The target is bL25, a protein of the large ribosomal subunit, here from Paenibacillaceae. The site of interest is a face of beta strands bordered by loops and a helix, with a mixture of nonpolar, polar and charged side chains.

Target sequence, possibly one domain of the protein: MKLQLQAELRQTTTRSAIRKLREEKKVPGVVYGKMTEPVSIALDEKALLKALHYPNALIELEAPGLNKLAVIHAVDRDPIHHRILAVDLHQIQLNERVKVHVRIEPIPDPDGKMIPYQMFLHEIHVDCLPGQIPEAIALDLTPIREGKAIFVKDLDIPEGVHVLTRADEVIAAPFHTISEAEPAAETAAEAAE

Starting sequence of the helical minibinder: SELELMKRFFRRELAEDPGNEAARRMLERLEAAGGDDDVDKAEIMREFYRYLIEEEREDERRQ

The two are predicted to dock like this:
């Protein structure tokens, strides 16, 4: 997903400038890349909040003298008021691979008849080009209906995406398998090692 | 080095505003760290903004 955010370049970062930004409903931040000097910016709080709904969105920062493609790296929030205090953006290049976490999203059961299961992983760590970052990895629950666990290696990975998470990690398992298989899963894992 | 780029940033902030205590604190920490490839730019910048925000709040309480 690609989003545009208007940014203001800031020459200085003083306390009075920060107070004025907060009064204007803007969030201070920094953009930096590998071997680059940090660039201080300000973003509209409302626009930033909308962008945060898309965790791996490519952010096209637009400002006079700044046209950078970035991803949101970290957000500093006030724990009491949930207000965003500051944001960090990593500058990226479209031709450079990035390492990101991608959500695993179960495919809804069309009949609504699913046996109980437990998810052990909700995301995977992947390496891909920025234009190839999937919004989510769809999880086919068919093995769960057959009483089997689903492993990272069982995922249907889009072309160009390299999974960094171990292939033998468990994503999901039926509750029945978890309950009875805990001693058996230990034995099988030890034998596999 | 990443450390030298961070030091340059804070030195420029101090050159333009010698009273910027947040920038001074961060520069002192970077100079004390000895500097190598382990500099976490994101953590440094977040701490810098936290100092600025905390100082803003203190100024408000005094007013």
């Amino acid at each position: 997903m690609k989003l545009q955010l208007q940014a203001e370049l800031r020459q200085t970062t003083t306390r009075s400038a920060i107070r004025k930004l907060r009064e204007e409903k803007k969030v201070p931040g920094v953009v930096y890349g590998k071997m680059t000097e940090p660039v201080s910016i300000a973003l509209d709080e409302k626009a930033l909040l909308k962008a945060l709904h898309y965790p791996n969105a490519l952010i096209e920062l637009e400002a006079p003298g700044l046209n950078k493609l970035a991803v949101i790296h970290a957000v500093d929030r006030d724990p009491i008021h949930h207000r965003i205090l500051a944001v960090d953006l990593h500058q990226i290049q479209l031709n450079e691979r990035v390492k990101v976490h991608v959500r695993i999203e179960p495919i809804p059961d069309p009949d609504g008849k699913m046996i109980p299961y437990q998810m052990f992983l909700h995301e995977i760590h992947v390496d891909c080009l920025p234009g190839q970052i999937p919004e989510a990895i769809a999880l086919d629950l068919t093995p769960i209906r057959e009483g089997k666990a689903i492993f990272v290696k069982d995922l249907d990975i889009p072309e160009g995406v390299h999974v960094l998470t171990r292939a033998d990690e468990v994503i999901a398992a039926p509750f029945h398998t978890i309950s009875e298989a805990e001693p058996a899963a230990e034995t099988a894992a030890e034998a596999a090692e | 080095s990443e450390l030298e780029l961070m030091k340059r940033f804070f030195r420029r902030e101090l050159a333009e505003d010698p009273g910027n205590e947040a920038a001074r604190r961060m520069l002192e920490r970077l100079e004390a760290a000895g500097g190598d490839d382990d500099v976490d730019k994101a953590e440094i910048m977040r701490e810098f903004y936290r100092y600025l925000i905390e100082e803003e709040r203190e100024d408000e309480r005094r007013q």

Each trial makes substitutions in the baseline, meaning the best binder so far, and is judged against it. All structures and binding effects here are computed estimates, which only experiments could confirm.

## Trial 1: Phe9Met, Glu16Tyr and Arg46Val

The predicted effect of Phe9Met, Glu16Tyr and Arg46Val on binding is negative. The first two substitutions lie in the binder's first helix, and the last in its third. Neither the starting design nor this variant can be placed reliably on the target, so contacts cannot explain the loss. The starting design remains the baseline.

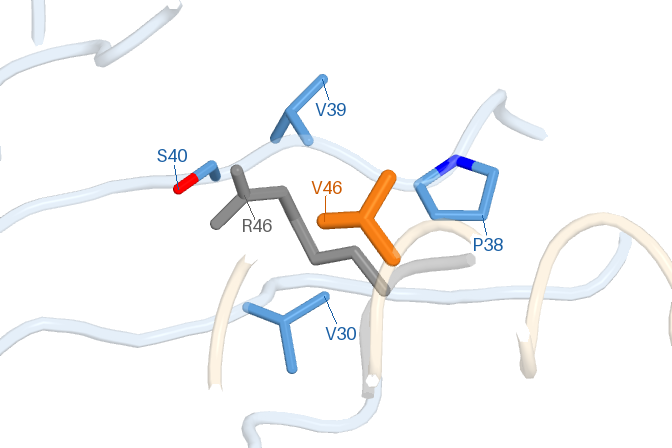
Arg46Val near target Val30, Pro38, Val39 and Ser40, with the old binder overlaid on the new pose, the old side chain gray, the new one orange and target residues blue. Dashes in these pictures mark polar contacts in a single prediction; the description keeps to bonds found in a majority of the models.

## Trial 2: Asp59Glu

The Asp59Glu variant, built from the baseline, is predicted to bind neither more strongly nor more weakly. The longer acid, in the binder's tail after the third helix, forms a salt bridge with target Arg15, whereas the aspartate has no reliable placement. An exposed charge pair may gain little over contact with water. The substitution is not kept.

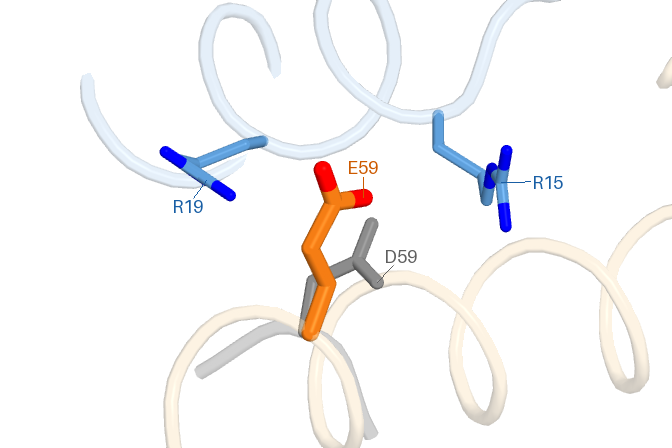
Asp59Glu beside target Arg15 and Arg19.

## Trial 3: Asn20His, Met45Asp and Phe48Leu

Consider Asn20His, Met45Asp and Phe48Leu, which together worsen predicted binding. Binder position 20 is in a loop, while 45 and 48 are in the third helix. Adding a charge and removing an aromatic ring may erode a nonpolar face of that helix, but with no dependable pose before or after, this is conjecture. The baseline stands.

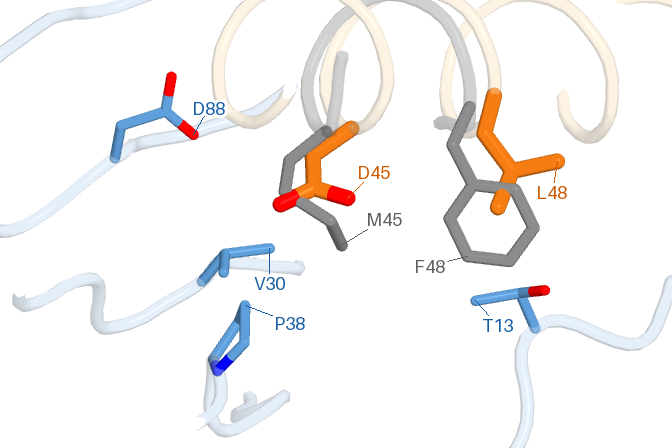
Met45Asp and Phe48Leu with target Thr13, Val30, Pro38 and Asp88.

## Trial 4: Leu5Thr

Leu5Thr is expected to render the binder less potent than the baseline. Threonine branches close to the backbone and generally suits a helix less well than leucine, so it might unsettle the first helix. The binder's placement is still too uncertain to offer contacts as evidence, and leucine stays.

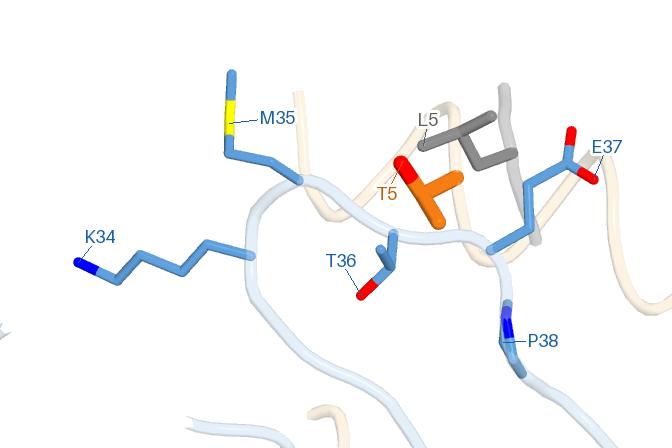
Leu5Thr alongside the target loop from Lys34 to Pro38.

## Trial 5: Glu60Leu

The computed effect of Glu60Leu on binding is neutral. The original glutamate cannot be located with confidence, and the leucine finds no lasting partner on the target, which suggests that this tail position lies outside the interface. The baseline is unchanged.

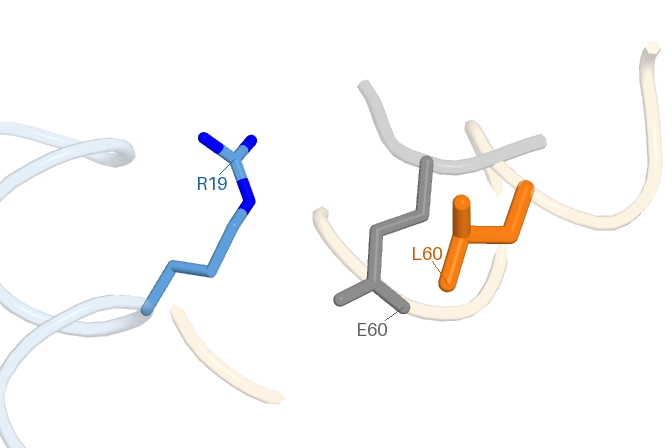
Glu60Leu shown with target Arg19.

## Trial 6: Glu16Gly, Ala42Glu and Tyr49Arg

The variant carrying Glu16Gly, Ala42Glu and Tyr49Arg is predicted to be a far stronger binder than the baseline. An uncertain placement gives way to a defined interface along the third helix. Binder Glu42 hydrogen bonds to target Tyr32, His73 and His90, resting against the first two. Binder Arg49 lies across target Asp76, Ala86 and Asp88 and forms salt bridges with both aspartates.

Both pairings make chemical sense: a carboxylate accepts hydrogen bonds from tyrosine and histidine, and arginine's broad, positive tip can span neighboring acids. Binder Gly16 only grazes target Thr12 and Thr14. The charged residues look like the main contributors, but the trial does not separate the substitutions. All three enter the baseline.

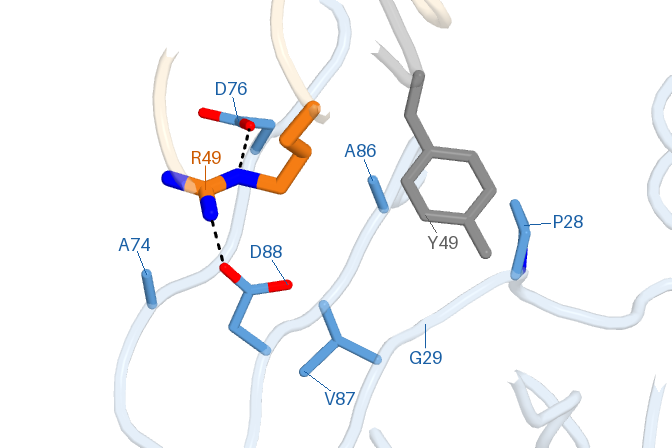
Tyr49Arg among target residues including Asp76, Ala86 and Asp88.

## Trial 7: Glu2Asp

Consider Glu2Asp, which tends to leave predicted binding alone. At the start of the first helix, the shorter acid still touches target Met35 and hydrogen bonds to its backbone, but loses contact with target Lys34. Either length appears adequate, and the baseline keeps glutamate.

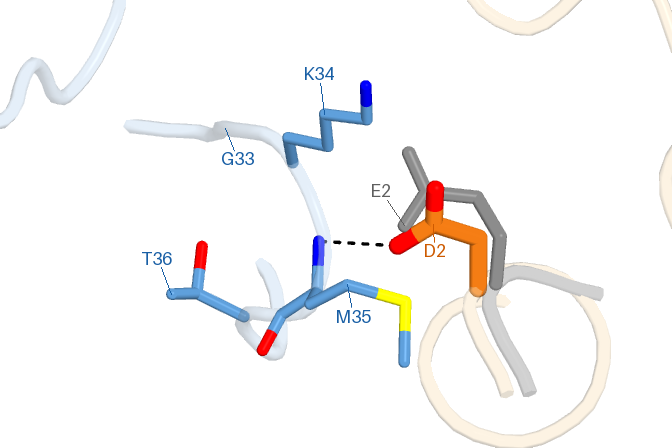
Glu2Asp next to target Gly33, Lys34, Met35 and Thr36.

## Trial 8: Glu56Met

Glu56Met is expected to make the binder more potent than the baseline. At the end of the third helix, the glutamate leans on target Arg22 and forms a salt bridge with it. Methionine instead settles against target Ile18, Pro28 and Leu85, and binder Glu55 also gains contact with that isoleucine. Covering this nonpolar patch with a flexible, hydrophobic side chain is probably worth more than the charge pair it replaces. The substitution is carried forward.

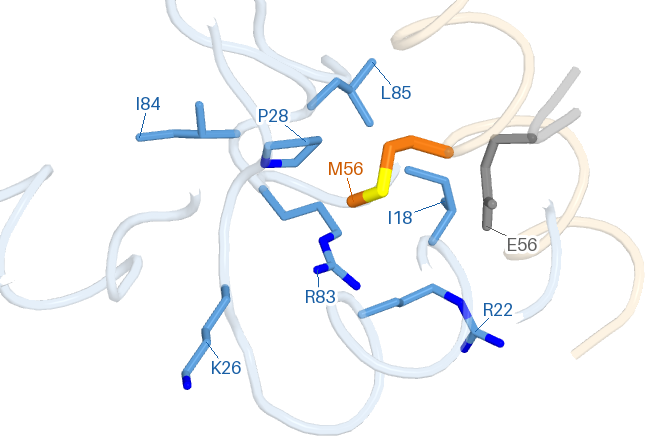
Glu56Met with target residues including Ile18, Arg22, Pro28 and Leu85.

## Trial 9: Glu2Asp, Leu5Asn and Ile53Ala

The modelled effect of Glu2Asp, Leu5Asn and Ile53Ala on binding is positive. Binder Asp2 preserves the glutamate's contacts with target Lys34 and Met35. Binder Asn5 gives up the leucine's contact with target Met35 but stays against Thr36 and Glu37, polar neighbors that may suit an amide.

In the third helix, binder Ala53 touches target Asp76 and Leu85 just as isoleucine does, while binder Arg49 picks up contacts that include target Ala74 and Val87. A smaller residue one helical turn away may let the arginine sit closer. Glu2Asp alone is neutral in trial 7, but credit cannot be assigned here. All three join the baseline.

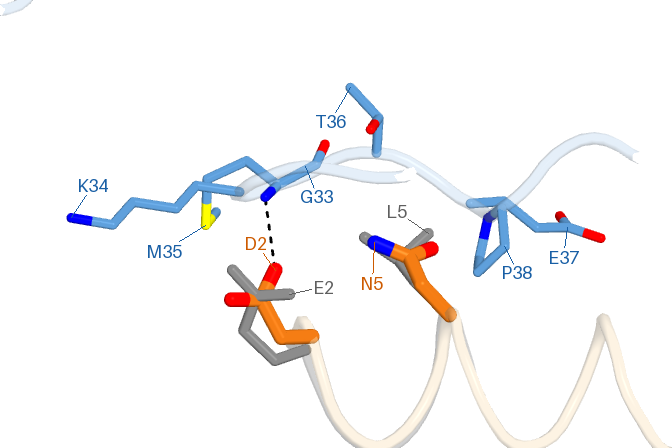
Leu5Asn and Glu2Asp along the target loop from Gly33 to Pro38.

## Trial 10: Asp59Glu

Built from the present baseline, the Asp59Glu variant is predicted to be neither a stronger nor a weaker binder. The aspartate has no persistent contact, whereas glutamate reaches target Ile18, Arg19 and Arg22 and forms a salt bridge with Arg19. The cost of ordering a flexible tail may cancel what these contacts offer. As in trial 2, the substitution is set aside.

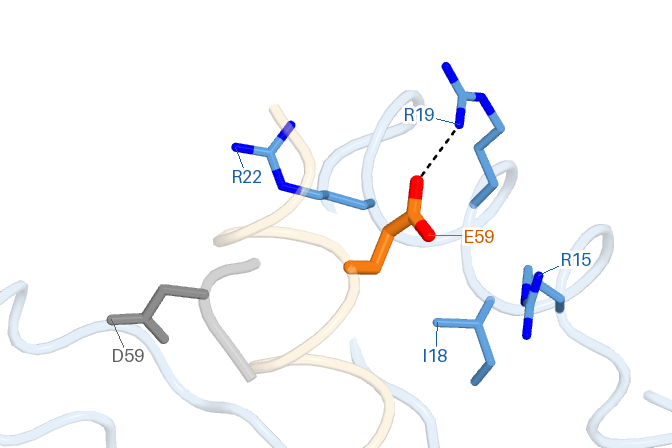
Asp59Glu with target Arg15, Ile18, Arg19 and Arg22, the old binder superimposed on the new pose.

## Trial 11: Met6Leu, Glu58Arg and Asp59Glu

Consider Met6Leu, Glu58Arg and Asp59Glu, which together leave computed binding about where it is. In the first helix, leucine rests on target Pro38, which methionine only brushes. In the tail, two previously unengaged positions approach the target: binder Glu59 repeats its contacts from trial 10, and binder Arg58 brings a positive charge close to the positive target Arg15. Binder Asp2 also loses contact with target Lys34. Gains and penalties may offset one another, and nothing is kept.

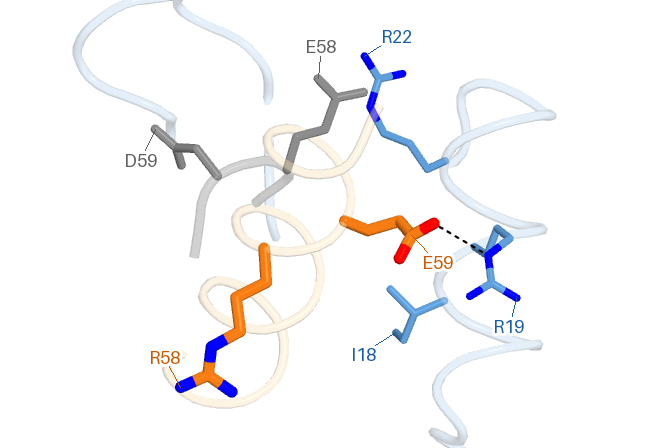
Asp59Glu and Glu58Arg with target Ile18, Arg19 and Arg22, the old binder overlaid on the new pose.

## Trial 12: Asp2Asn, Gly16Ala and Glu42Arg

Asp2Asn, Gly16Ala and Glu42Arg are expected to render the binder less potent. Binder Asn2 keeps the hydrogen bond to the backbone of target Met35 but no longer nestles against that loop, while binder Ala16 meets target Thr12 more fully than glycine does. Binder Arg42 merely skims target Tyr32 and His73, and the glutamate's hydrogen bonds to target Tyr32, His73 and His90 disappear. Replacing an acceptor with a bulky, positive donor is the likeliest cause, although it is not tested alone. The baseline stands.

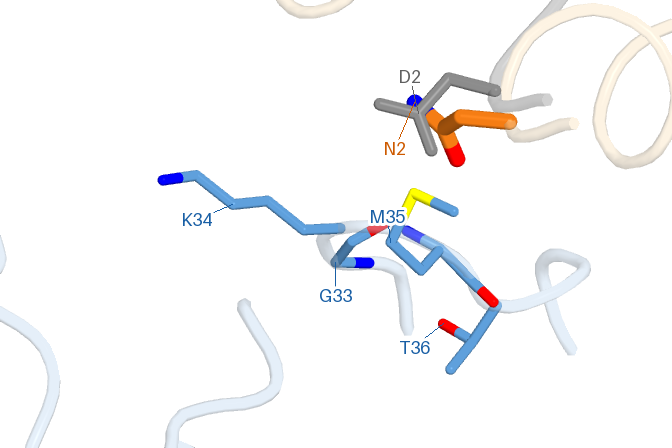
Asp2Asn beside target Gly33, Lys34, Met35 and Thr36.

## Trial 13: Asn5Leu, Arg49Phe and Met56Glu

The predicted effect of Asn5Leu, Arg49Phe and Met56Glu on binding is strongly negative. Binder Phe49 touches target Gly29 and Ala86 but cannot replace the salt bridges to target Asp76 and Asp88. Binder Glu56 recovers its salt bridge with target Arg22 and abandons the nonpolar patch, reversing the favorable change of trial 8. Binder Leu5 regains contact with target Met35.

The effects spread: binder Phe9 leaves target Val30, and binder Glu42 loses its hydrogen bond to target Tyr32, though binder Lys41 gains one to the backbone of target Thr36. Losing arginine and methionine together plausibly explains the size of the drop. None of the substitutions is retained.

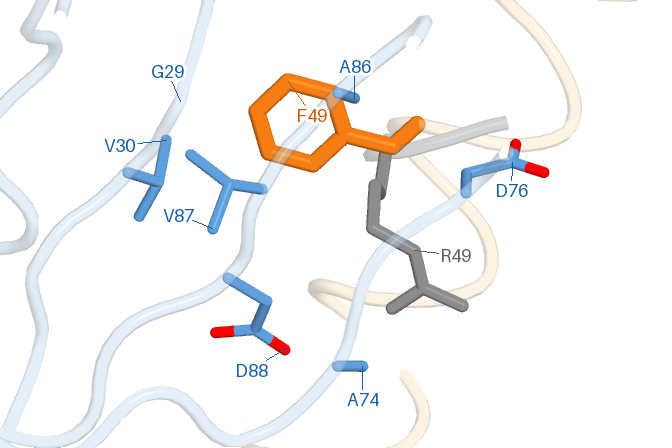
Arg49Phe among target residues including Gly29, Asp76, Ala86 and Asp88.

## Trial 14: Lys41Met

The Lys41Met variant is computed to bind about as well as the baseline. The third-helix lysine donates a hydrogen bond to the backbone of target Gly33, while methionine makes no stable contact. That bond apparently contributes little, perhaps because water can replace it. Lysine stays.

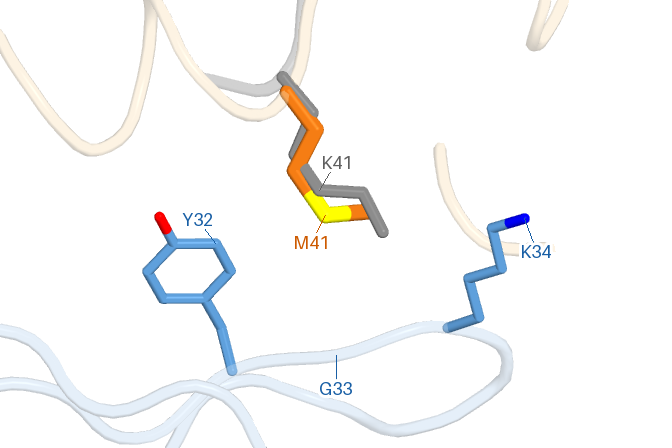
Lys41Met near target Tyr32, Gly33 and Lys34.

## Trial 15: Arg46Gln, Tyr51Phe and Glu60Ala

Consider Arg46Gln, Tyr51Phe and Glu60Ala, which tend to leave predicted binding unchanged. In the third helix, binder Gln46 loses the arginine's faint contact with target Asp88, and binder Phe51 reaches target Thr13 where tyrosine has no regular partner. Tail position 60 stays unengaged with either residue, and binder Asp2 slips off target Lys34. These changes seem peripheral, and they are not adopted.

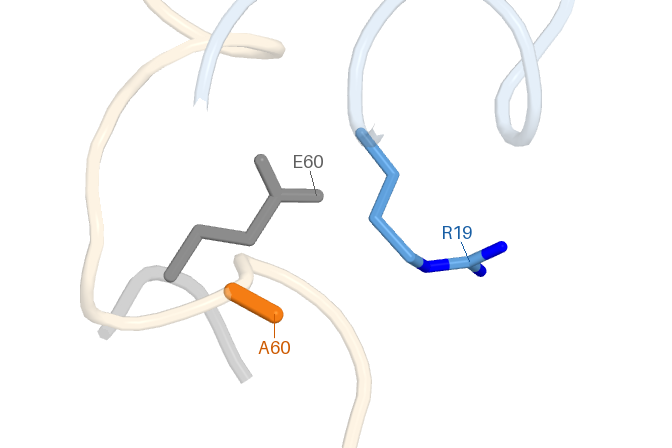
Glu60Ala shown with target Arg19.

## The resulting design

The best design overall comes from trial 9. It carries Glu2Asp, Leu5Asn, Glu16Gly, Ala42Glu, Tyr49Arg, Ile53Ala and Glu56Met, has a confidently modelled interface, and is predicted to bind far better than the starting design.

Final sequence: SDLENMKRFFRRELAGDPGNEAARRMLERLEAAGGDDDVDKEEIMREFRRYLAEEMREDERRQ

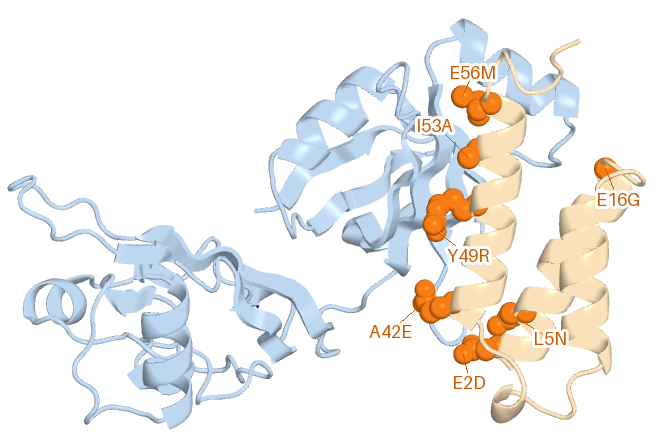
The whole complex, with the target pale blue, the binder pale orange and side chains that differ from the start as orange spheres.

## What this target wants from a binder

The predictions favor an interface carried by the binder's third helix. They point to an acid at position 42 for target Tyr32, His73 and His90, an arginine at 49 for target Asp76 and Asp88, and a flexible hydrophobic residue at 56 for target Ile18, Pro28 and Leu85. Only the last preference is isolated by a single substitution. Between these positions, binder Met45, Phe48 and Leu52 supply nonpolar cover for target Pro28, Val30 and Tyr32, and a small residue at 53 fits well.

Along the first helix, the favored design meets the target loop from Lys34 to Pro38 with either acid at position 2, asparagine at 5 and phenylalanine at 9, while binder Arg8 and Arg12 pair with target Glu37.

The predictions argue against glutamate at binder position 56 and, at least in the starting design, threonine at 5. Arginine at 42, aspartate at 45 and phenylalanine at 49 are also suspect, though each appears only alongside other substitutions. Extra salt bridges from the tail bring no predicted gain, so matching the third helix to the target's polar cluster, acidic pair and nonpolar patch appears to matter most.